Q: What is the target, and what kind of site does it offer? I have these two sequences, each numbered sequentially along its chain.
Target: MADGLSILVSAPYGHTAVDVPTYDEVILIAGGIGITPMLNLVNQARLLGDASKKIHLHWAVRHPDELLCADSLMFSSPFPDNVHAKFYASSAPEAGSVMSETGDQVTFFRGRPNMDEILNNSQQFMGKRVCVLACGPPAMVRDAQIQARSVGLDFHKEVFLL
Starting binder: EVQLVESGGGLVQPGGSLRLSCAASGFTGSGLFESWVRQAPGKGLEWVSYIFVKGGFTNYADSVKGRFTISRDNSKNTLYLQMNSLRAEDTASYYCARLYYPGGILFVWGQGTLVTVSS

Folding the sequences together gives this model.
Amino acid sequence: MADGLSILVSAPYGHTAVDVPTYDEVILIAGGIGITPMLNLVNQARLLGDASKKIHLHWAVRHPDELLCADSLMFSSPFPDNVHAKFYASSAPEAGSVMSETGDQVTFFRGRPNMDEILNNSQQFMGKRVCVLACGPPAMVRDAQIQARSVGLDFHKEVFLL
Amino acid sequence: EVQLVESGGGLVQPGGSLRLSCAASGFTGSGLFESWVRQAPGKGLEWVSYIFVKGGFTNYADSVKGRFTISRDNSKNTLYLQMNSLRAEDTASYYCARLYYPGGILFVWGQGTLVTVSS
């Protein structure tokens, strides 16, 4: 091994990410580079093909073009029917879209994700086991944690720096 | 074998400047981002800055905005952190990190370089 120590962080999504199959719905909240652990979960959902498990991805970036930085990893194939994604660009003056290199239109909302609207949905979640995973800026993760706790959802913080 | 090696740390007076470098070797694919993190003596890790490899978008922790600049030289496969207006609170070991994706998602980081800001 070279003198520069490389630490591989392959552990998915904190301590409880391996329990994802036990949930009916999984809500992924990512800010900026916090999308990284969410990509693994989305790709696993593509491979597993269990349509009874729903994944809701919310990815917030500052500039809309940041959405295209994951283009080949996220937009190279369609999401499965059980994976729903919403994108947000906080610096955008209006909702809009960006065009991927493959010609796919990636639409986004302006502003930041509203945690109350995302998580306070008792009709959708009644009778279901729901898990919230968040990774991103500390303020965003804290907001998600507070809102998830207030409505009784399981919450897991993904520590980007493990 | 992939490797990140930080350099450029040292002792500097408050108000001074340093430029950290992070040389990457052994990587064969594209990454999503590269970042700097730091650890002050006896403290936990603090994320400092990142740059997306594609597109070059940057972001900074509030504690360093306006004083630090992250950049990349693609021809040298080297990540930089220009640190200006240094304060005692910036004293830490600084690590670079890269998200590396061929065949899976790997988060790789180096051994660190020590920055001491002291009069």

A: The target is the Aste57867_8984 protein from Saprolegniaceae, or perhaps one domain of it. The binder is a nanobody. The site is built from helices, short strand segments and loops, and it mixes greasy residues with a few charged ones. Structures and outcomes alike are computed estimates of interface quality, and no experiment stands behind them.

Q: Where do the starting contacts lie?

A: That can't be said reliably. The starting sequence has no modelled pose worth trusting, so early rounds can be compared by outcome but not by contact.

Q: How does Phe33Met/Leu99Asp, one substitution in CDR1 and one in CDR3, change predicted affinity for the target?

A: It probably lowers it. Met33 stays greasy but loses the aromatic ring, while Asp99 puts a negative charge where leucine was. Neither pose is dependable, so the cause can't be assigned to either residue. The parent sequence stays as it was.

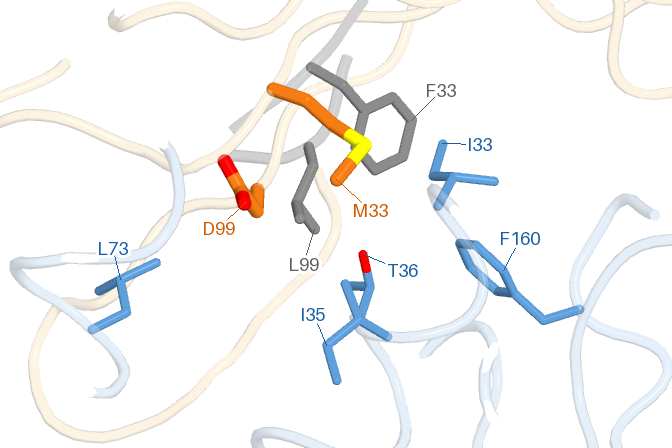
Close-up of Phe33Met/Leu99Asp, with old side chains gray, new ones orange and target residues Ile33, Ile35, Thr36, Leu73 and Phe160 blue. Dashes in these pictures mark polar contacts in a single prediction; only those that persist from model to model count as bonds in the text.

Q: Is complex formation with the target favoured or disfavoured by Leu32Arg/Phe33His/Leu99Lys, two substitutions in CDR1 and one in CDR3?

A: Disfavoured, in the prediction. Three greasy side chains give way to two positively charged ones and a polar ring. Losing that much greasy surface may hurt, but no trustworthy contacts exist to confirm it. The parent sequence is unchanged.

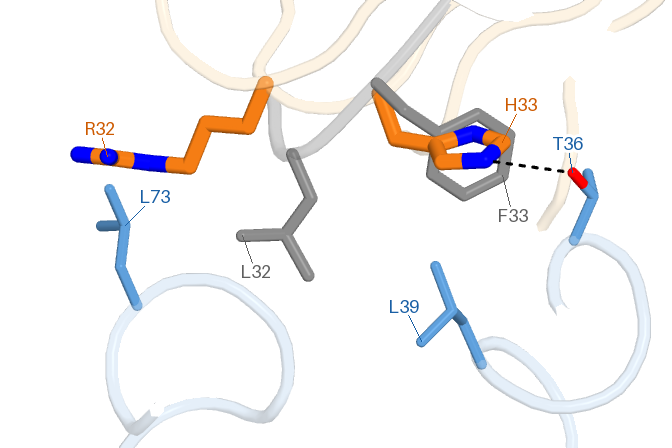
Close-up of Leu32Arg and Phe33His, the old binder laid onto the new pose, with target residues Thr36, Leu39 and Leu73.

Q: After Tyr50Lys/Thr58Gln/Ile105Lys, in CDR2 and CDR3, is predicted binding to the target going down?

A: Yes, it goes down. Lysine replaces an aromatic residue at 50 and a greasy one at 105, and Gln58 is longer than threonine. The two added charges are a plausible cause, though with three changes at once and no reliable pose this stays a guess. None is kept.

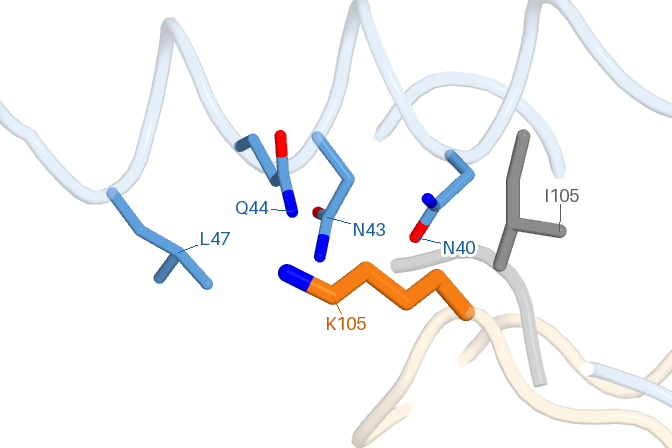
Close-up of Ile105Lys, the old binder laid onto the new pose, with target residues Asn40, Asn43, Gln44 and Leu47.

Q: Is the interaction with the target likely to be reinforced by Lys54Ile/Thr58Ile, both in CDR2?

A: No, the model expects it to be undermined. The pair removes a positive charge and a small polar side chain and adds two greasy ones. Added greasiness evidently isn't enough here, but the contacts are too uncertain to say why. Lys54 and Thr58 remain in the parent sequence.

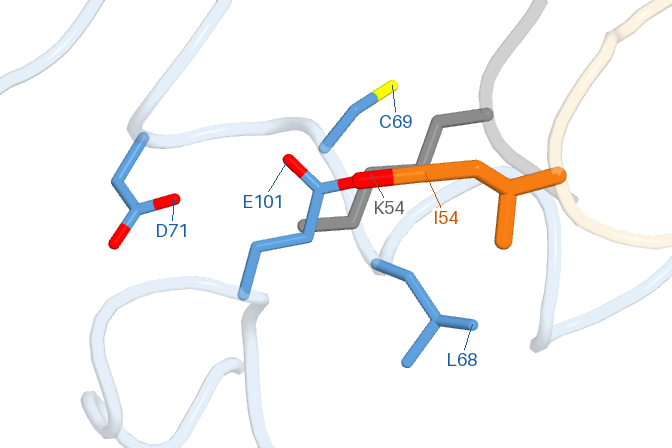
Close-up of Lys54Ile with target residues Leu68, Cys69, Asp71 and Glu101.

Q: Should I expect Phe33Leu/Tyr50Met/Phe107Lys, one substitution in each CDR, to leave binding to the target intact, or change it?

A: Change it, for the worse, by prediction. All three positions lose an aromatic ring, and Lys107 also brings a charge. Lost aromatic surface is a reasonable suspect, but no dependable contact shows which position matters. The parent sequence carries on unaltered.

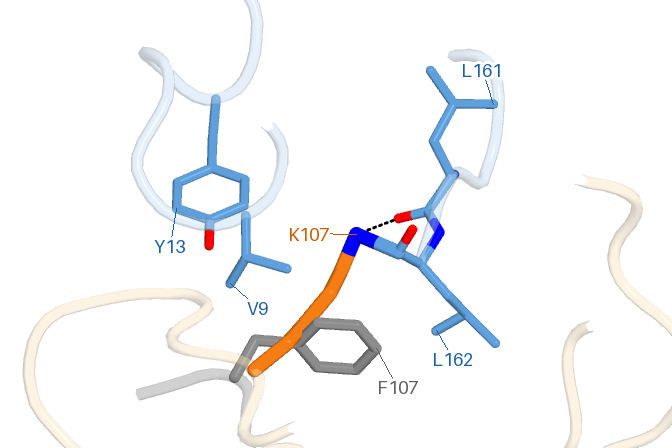
Close-up of Phe107Lys, the old binder laid onto the new pose, with target residues Val9, Tyr13, Leu161 and Leu162.

Q: How does Lys54Gly/Phe107Lys, in CDR2 and CDR3, change predicted affinity for the target?

A: It probably lowers it. Gly54 has no side chain at all, and Lys107 again swaps a ring for a charge. Either could be to blame, and the poses can't settle it. Both substitutions are dropped.

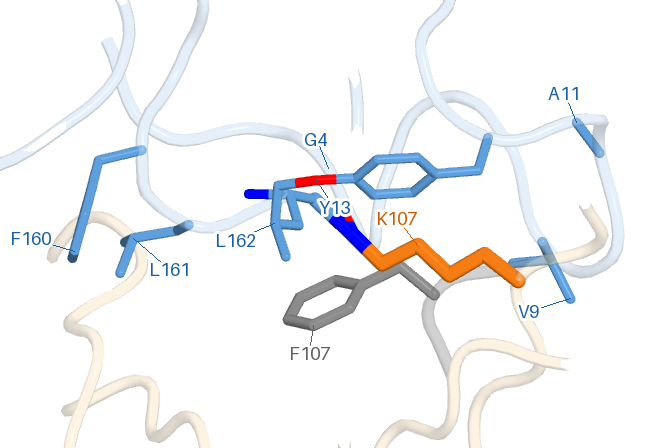
Close-up of Phe107Lys with target residues Gly4, Val9, Ala11, Tyr13, Phe160, Leu161 and Leu162.

Q: Is complex formation with the target favoured or disfavoured by Phe33Tyr/Ser35Leu, both in CDR1?

A: Favoured, in the prediction, and now there is a pose to read. The binder's Tyr33 packs against the target's Ile33, and Leu35 touches the same isoleucine lightly. An aromatic ring and a greasy side chain plausibly suit that greasy residue, though the two changes aren't separated. Both join the parent sequence.

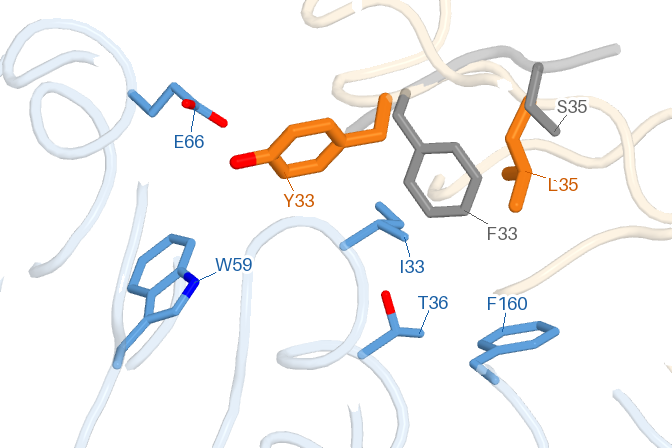
Close-up of Phe33Tyr/Ser35Leu with target residues Ile33, Thr36, Trp59, Glu66 and Phe160.

Q: After Tyr50Gln/Gly104Trp, in CDR2 and CDR3, is predicted binding to the target going down?

A: Yes, it goes down. In the parent sequence, Tyr50 packs on the target's Ile33, while Gly104 makes no lasting contact. The variant's pose is unreliable, so its new contacts are unknown. Glutamine lacks the ring that covers Ile33, which may be part of the loss; the effect of the bulky Trp104 can't be separated. Neither is carried forward.

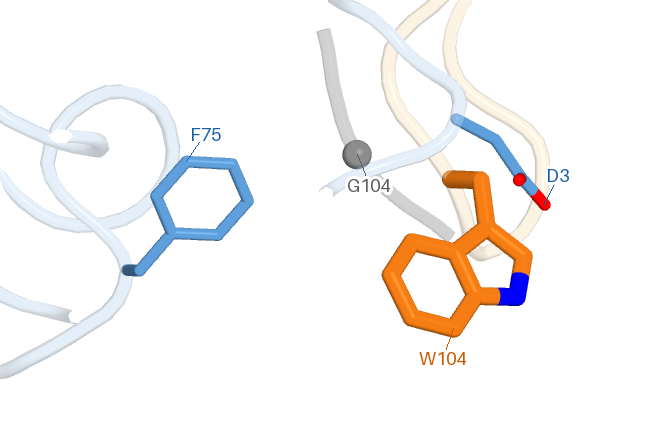
Close-up of Gly104Trp, the variant laid onto the earlier design's pose, with target residues Asp3 and Phe75.

Q: Is the interaction with the target likely to be reinforced by Asn59Arg/Ile105Gln, in CDR2 and CDR3?

A: No, it is likely undermined, according to the model. Before the change, Asn59 hydrogen-bonds to the target's Arg62 and Ile105 packs on its Leu39. Arg59 would bring a positive charge towards another arginine, and Gln105 is polar where the neighbour is greasy. Both are poor matches on paper, but the new pose is too uncertain to show what happens. The parent sequence stands.

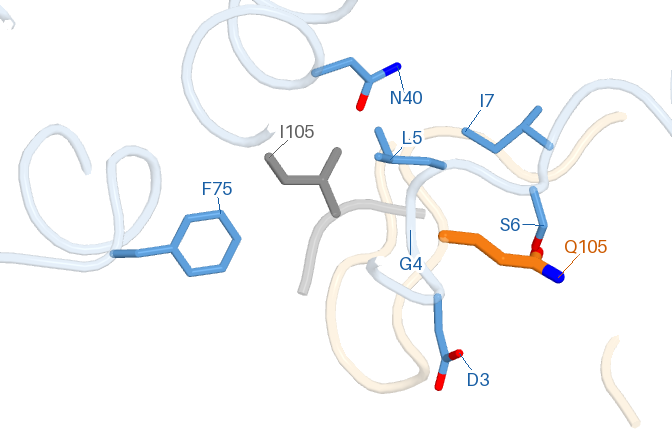
Close-up of Ile105Gln, the variant laid onto the earlier design's pose, with target residues Asp3, Gly4, Leu5, Ser6, Ile7, Asn40 and Phe75.

Q: Should I expect Tyr33Arg/Phe52Val/Gly104Lys, one substitution in each CDR, to leave binding to the target intact, or change it?

A: Change it, for the much worse, by prediction. Tyr33 packs on the target's Ile33, and Phe52 lies against its Asp65 and Glu66; Gly104 has no steady partner. Arginine and valine both give up aromatic surface, a likely contributor, but no reliable variant pose shows what replaces it. All three are rejected.

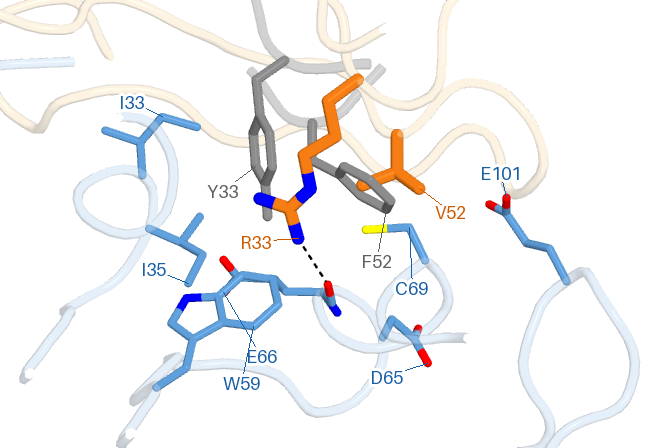
Close-up of Tyr33Arg/Phe52Val with target residues Ile33, Ile35, Trp59, Asp65, Glu66, Cys69 and Glu101.

Q: How does Tyr100Phe/Leu106Lys/Phe107Ile, all in CDR3, change predicted affinity for the target?

A: It probably raises it. Positions 100 and 106 make no steady contact before or after. Phe107 packs on the target's Thr36 and Phe160, and Ile107 keeps only Phe160. The gains come elsewhere as the pose shifts: Tyr33 reaches Gly32, while Leu35 and Leu99 pack on Ile33. Val37 loses Phe160. Fuller greasy cover of Ile33 may explain the gain, but no single substitution can claim it. The parent sequence now also carries Phe100, Lys106 and Ile107.

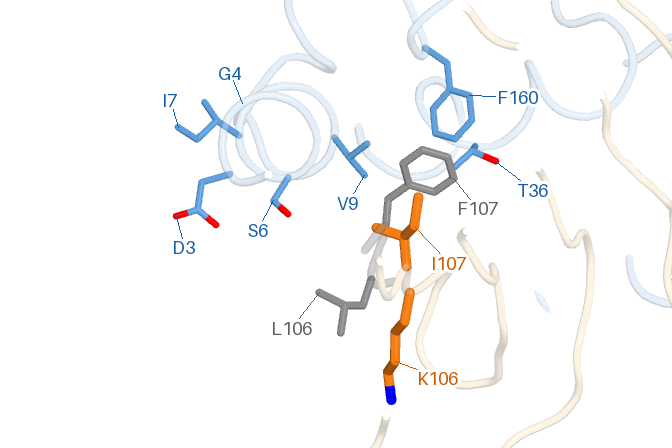
Close-up of Leu106Lys/Phe107Ile with target residues Asp3, Gly4, Ser6, Ile7, Val9, Thr36 and Phe160.

Q: Is complex formation with the target favoured or disfavoured by Leu32Ile/Leu99Tyr, in CDR1 and CDR3?

A: Strongly disfavoured, in the prediction, although the local contacts look healthy. Ile32 still packs on the target's Cys69, and Tyr99 still packs on Ile33 and Thr36, even adding a hydrogen bond to Thr36. The pose shifts, however, and two hydrogen bonds vanish: Asn59 to Arg62 and Tyr101 to Glu101. Those losses may contribute, but they don't clearly account for so large a drop. Both leucines stay.

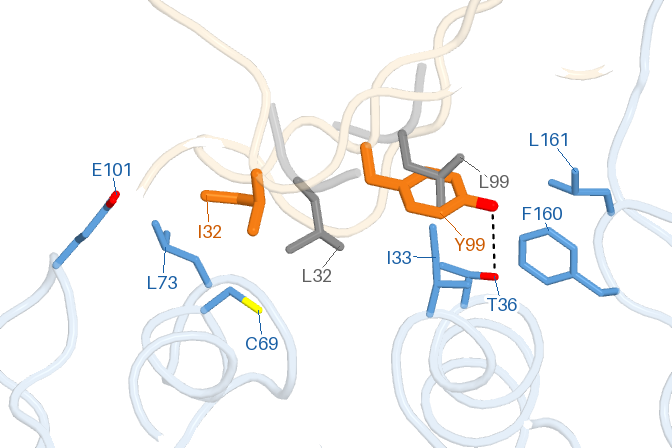
Close-up of Leu32Ile/Leu99Tyr with target residues Ile33, Thr36, Cys69, Leu73, Glu101, Phe160 and Leu161.

Q: After Leu32Met/Thr58Tyr, in CDR1 and CDR2, is predicted binding to the target going down?

A: Yes, and by a wide margin. Leu32 packs on the target's Cys69, and the backbone of Thr58 hydrogen-bonds to Arg62. Methionine is still greasy, so polarity can't explain a loss at 32; the much larger Tyr58 may fit badly. Without a trustworthy new pose, that remains open. The parent sequence is retained.

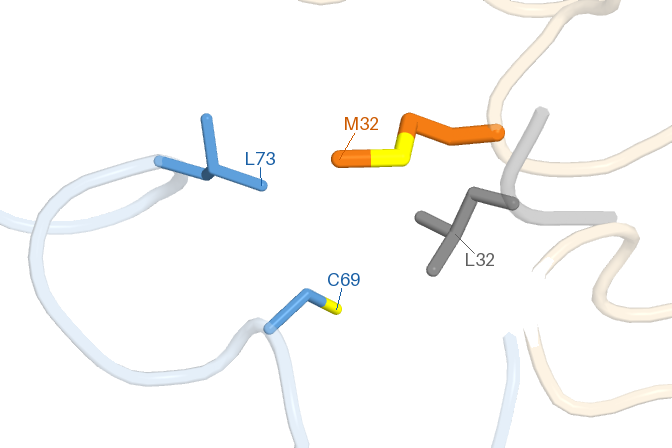
Close-up of Leu32Met with target residues Cys69 and Leu73.

Q: Is the interaction with the target likely to be reinforced by Phe52Leu/Ile105Pro, in CDR2 and CDR3?

A: No, it is likely undermined, the model says. Phe52 packs on the target's Asp65 and Glu66, but Leu52 keeps only Glu66. Ile105 packs on Thr36 and Leu73, and Pro105 holds neither. The pose also shifts, costing Tyr33 its contact with Gly32, Asn59 its hydrogen bond to Arg62 and Tyr101 its packing on Cys69. Smaller side chains at both positions probably cover less of the target. Neither is kept.

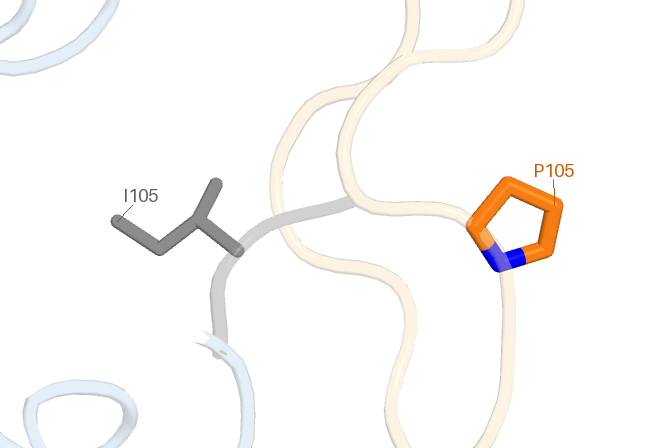
Close-up of Ile105Pro, the old binder laid onto the new pose, with no target residue close enough to be drawn.

Q: Should I expect Tyr50Leu/Asn59Tyr/Leu99Gly, two substitutions in CDR2 and one in CDR3, to leave binding to the target intact, or change it?

A: Change it, for the worse, by prediction, despite some new contacts. Leu50 trades the target's Ile33 for Phe160. Tyr59 gives up the hydrogen bond to Arg62 but packs on Ile33 and hydrogen-bonds to Glu66. Gly99 loses Ile33 and Thr36, as expected without a side chain. In the shifted pose Trp47 gains Ile33 and Phe160 and Tyr33 gains Thr36, but Tyr33 loses Gly32 and Ile33, and Leu32 loses Cys69. The new contacts evidently don't compensate. The parent sequence is unchanged.

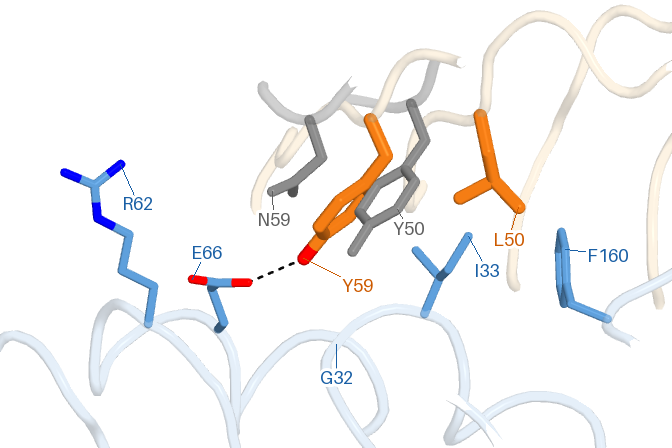
Close-up of Tyr50Leu/Asn59Tyr with target residues Gly32, Ile33, Arg62, Glu66 and Phe160.

Q: How does Tyr50Leu/Ile105Asn, in CDR2 and CDR3, change predicted affinity for the target?

A: It probably lowers it, and greatly. Tyr50 packs on the target's Ile33, and Ile105 on Thr36 and Leu73. Asn105 puts a polar group beside greasy Leu73, a likely mismatch, while Leu50 drops the ring. The variant's pose is unreliable, so the shares can't be divided. Both are discarded.

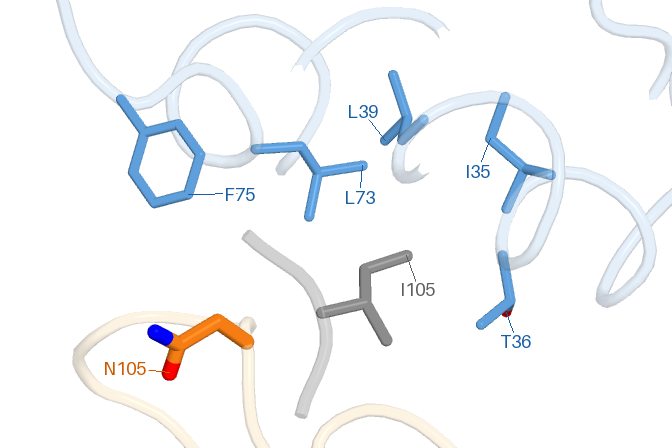
Close-up of Ile105Asn, the variant laid onto the earlier design's pose, with target residues Ile35, Thr36, Leu39, Leu73 and Phe75.

Q: Is complex formation with the target favoured or disfavoured by Asn59Ser/Tyr101Phe/Gly104Ala, one substitution in CDR2 and two in CDR3?

A: Disfavoured, in the prediction. Tyr101 packs on the target's Cys69, Ser72, Leu73 and Glu101 and hydrogen-bonds to Glu101; Phe101 only grazes Leu73. Phenylalanine has no hydroxyl, so it can't replace that hydrogen bond. Ser59 loses the one to Arg62, and Ala104 loses a slight touch on Leu73. The shifted pose also costs Tyr33 its contact with Gly32 and Phe57 its contact with His63. The parent sequence holds.

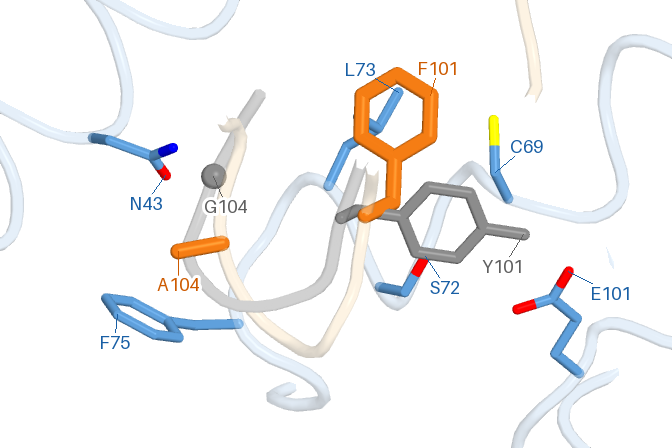
Close-up of Tyr101Phe/Gly104Ala with target residues Asn43, Cys69, Ser72, Leu73, Phe75 and Glu101.

Q: After Phe57Ser/Thr58Gln, both in CDR2, is predicted binding to the target going down?

A: No, it goes up instead. Phe57 packs on the target's His63, whereas Ser57 packs on Arg62 and hydrogen-bonds to Glu66. Thr58 loses its backbone hydrogen bond to Arg62, and Gln58 only brushes that residue. The pose shifts, so Val37 and Leu45 pack on Leu162, and Tyr50 hydrogen-bonds to the backbone of Ile33. A small polar side chain plausibly suits the charged patch near 57, but the pair can't be separated. Both enter the parent sequence.

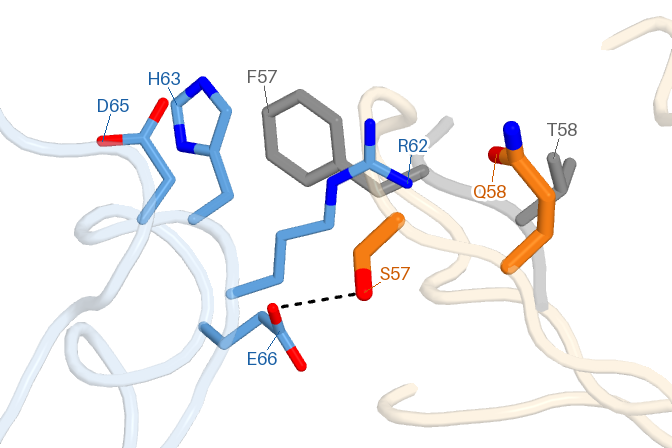
Close-up of Phe57Ser/Thr58Gln with target residues Arg62, His63, Asp65 and Glu66.

Q: Which sequence is the overall best?

A: The one from this last round, predicted to be far better than the start, with a moderately confident interface. It carries Tyr33, Leu35, Ser57, Gln58, Phe100, Lys106 and Ile107.
Final binder: EVQLVESGGGLVQPGGSLRLSCAASGFTGSGLYELWVRQAPGKGLEWVSYIFVKGGSQNYADSVKGRFTISRDNSKNTLYLQMNSLRAEDTASYYCARLFYPGGIKIVWGQGTLVTVSS

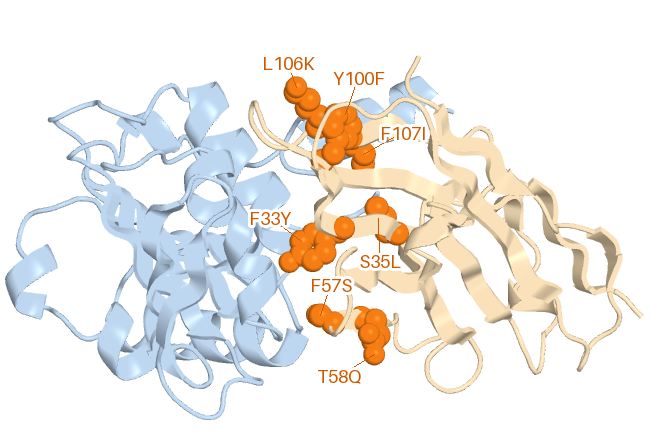
The whole final complex, target pale blue and binder pale orange, with side chains that differ from the start as orange spheres.

Q: What does this target want from a binder?

A: The predictions favor a greasy and aromatic centre with selected polar contacts around it. Tyr33, Leu35, Tyr50 and Leu99 gather on the target's Ile33, and Ile105 covers Thr36, Leu39 and Leu73. Leu32 sits on Cys69, while Val37, Leu45 and Trp109 in the framework, with Leu35, meet Leu162.

Around that centre, Phe52 lies against Asp65 and Glu66, Ser57 hydrogen-bonds to Glu66, and Tyr101 both packs on and hydrogen-bonds to Glu101. Lys54 forms a salt bridge with Glu101, which fits the predicted losses when isoleucine or glycine replaces it.

Q: And what should be avoided?

A: The predictions disfavor every replacement tried for Tyr50 (lysine, methionine, glutamine, leucine) and for Ile105 (lysine, glutamine, proline, asparagine). At 33, tyrosine appears in the improved sequence, while methionine, histidine, leucine and arginine all appear in worse ones. Changes at 32, 52, 59, 99, 101 and 104 also coincide only with losses. Position 58 is less clear: glutamine appears in both a losing and a winning combination. Every round changed at least two residues, so these are leanings about positions, not proven single effects.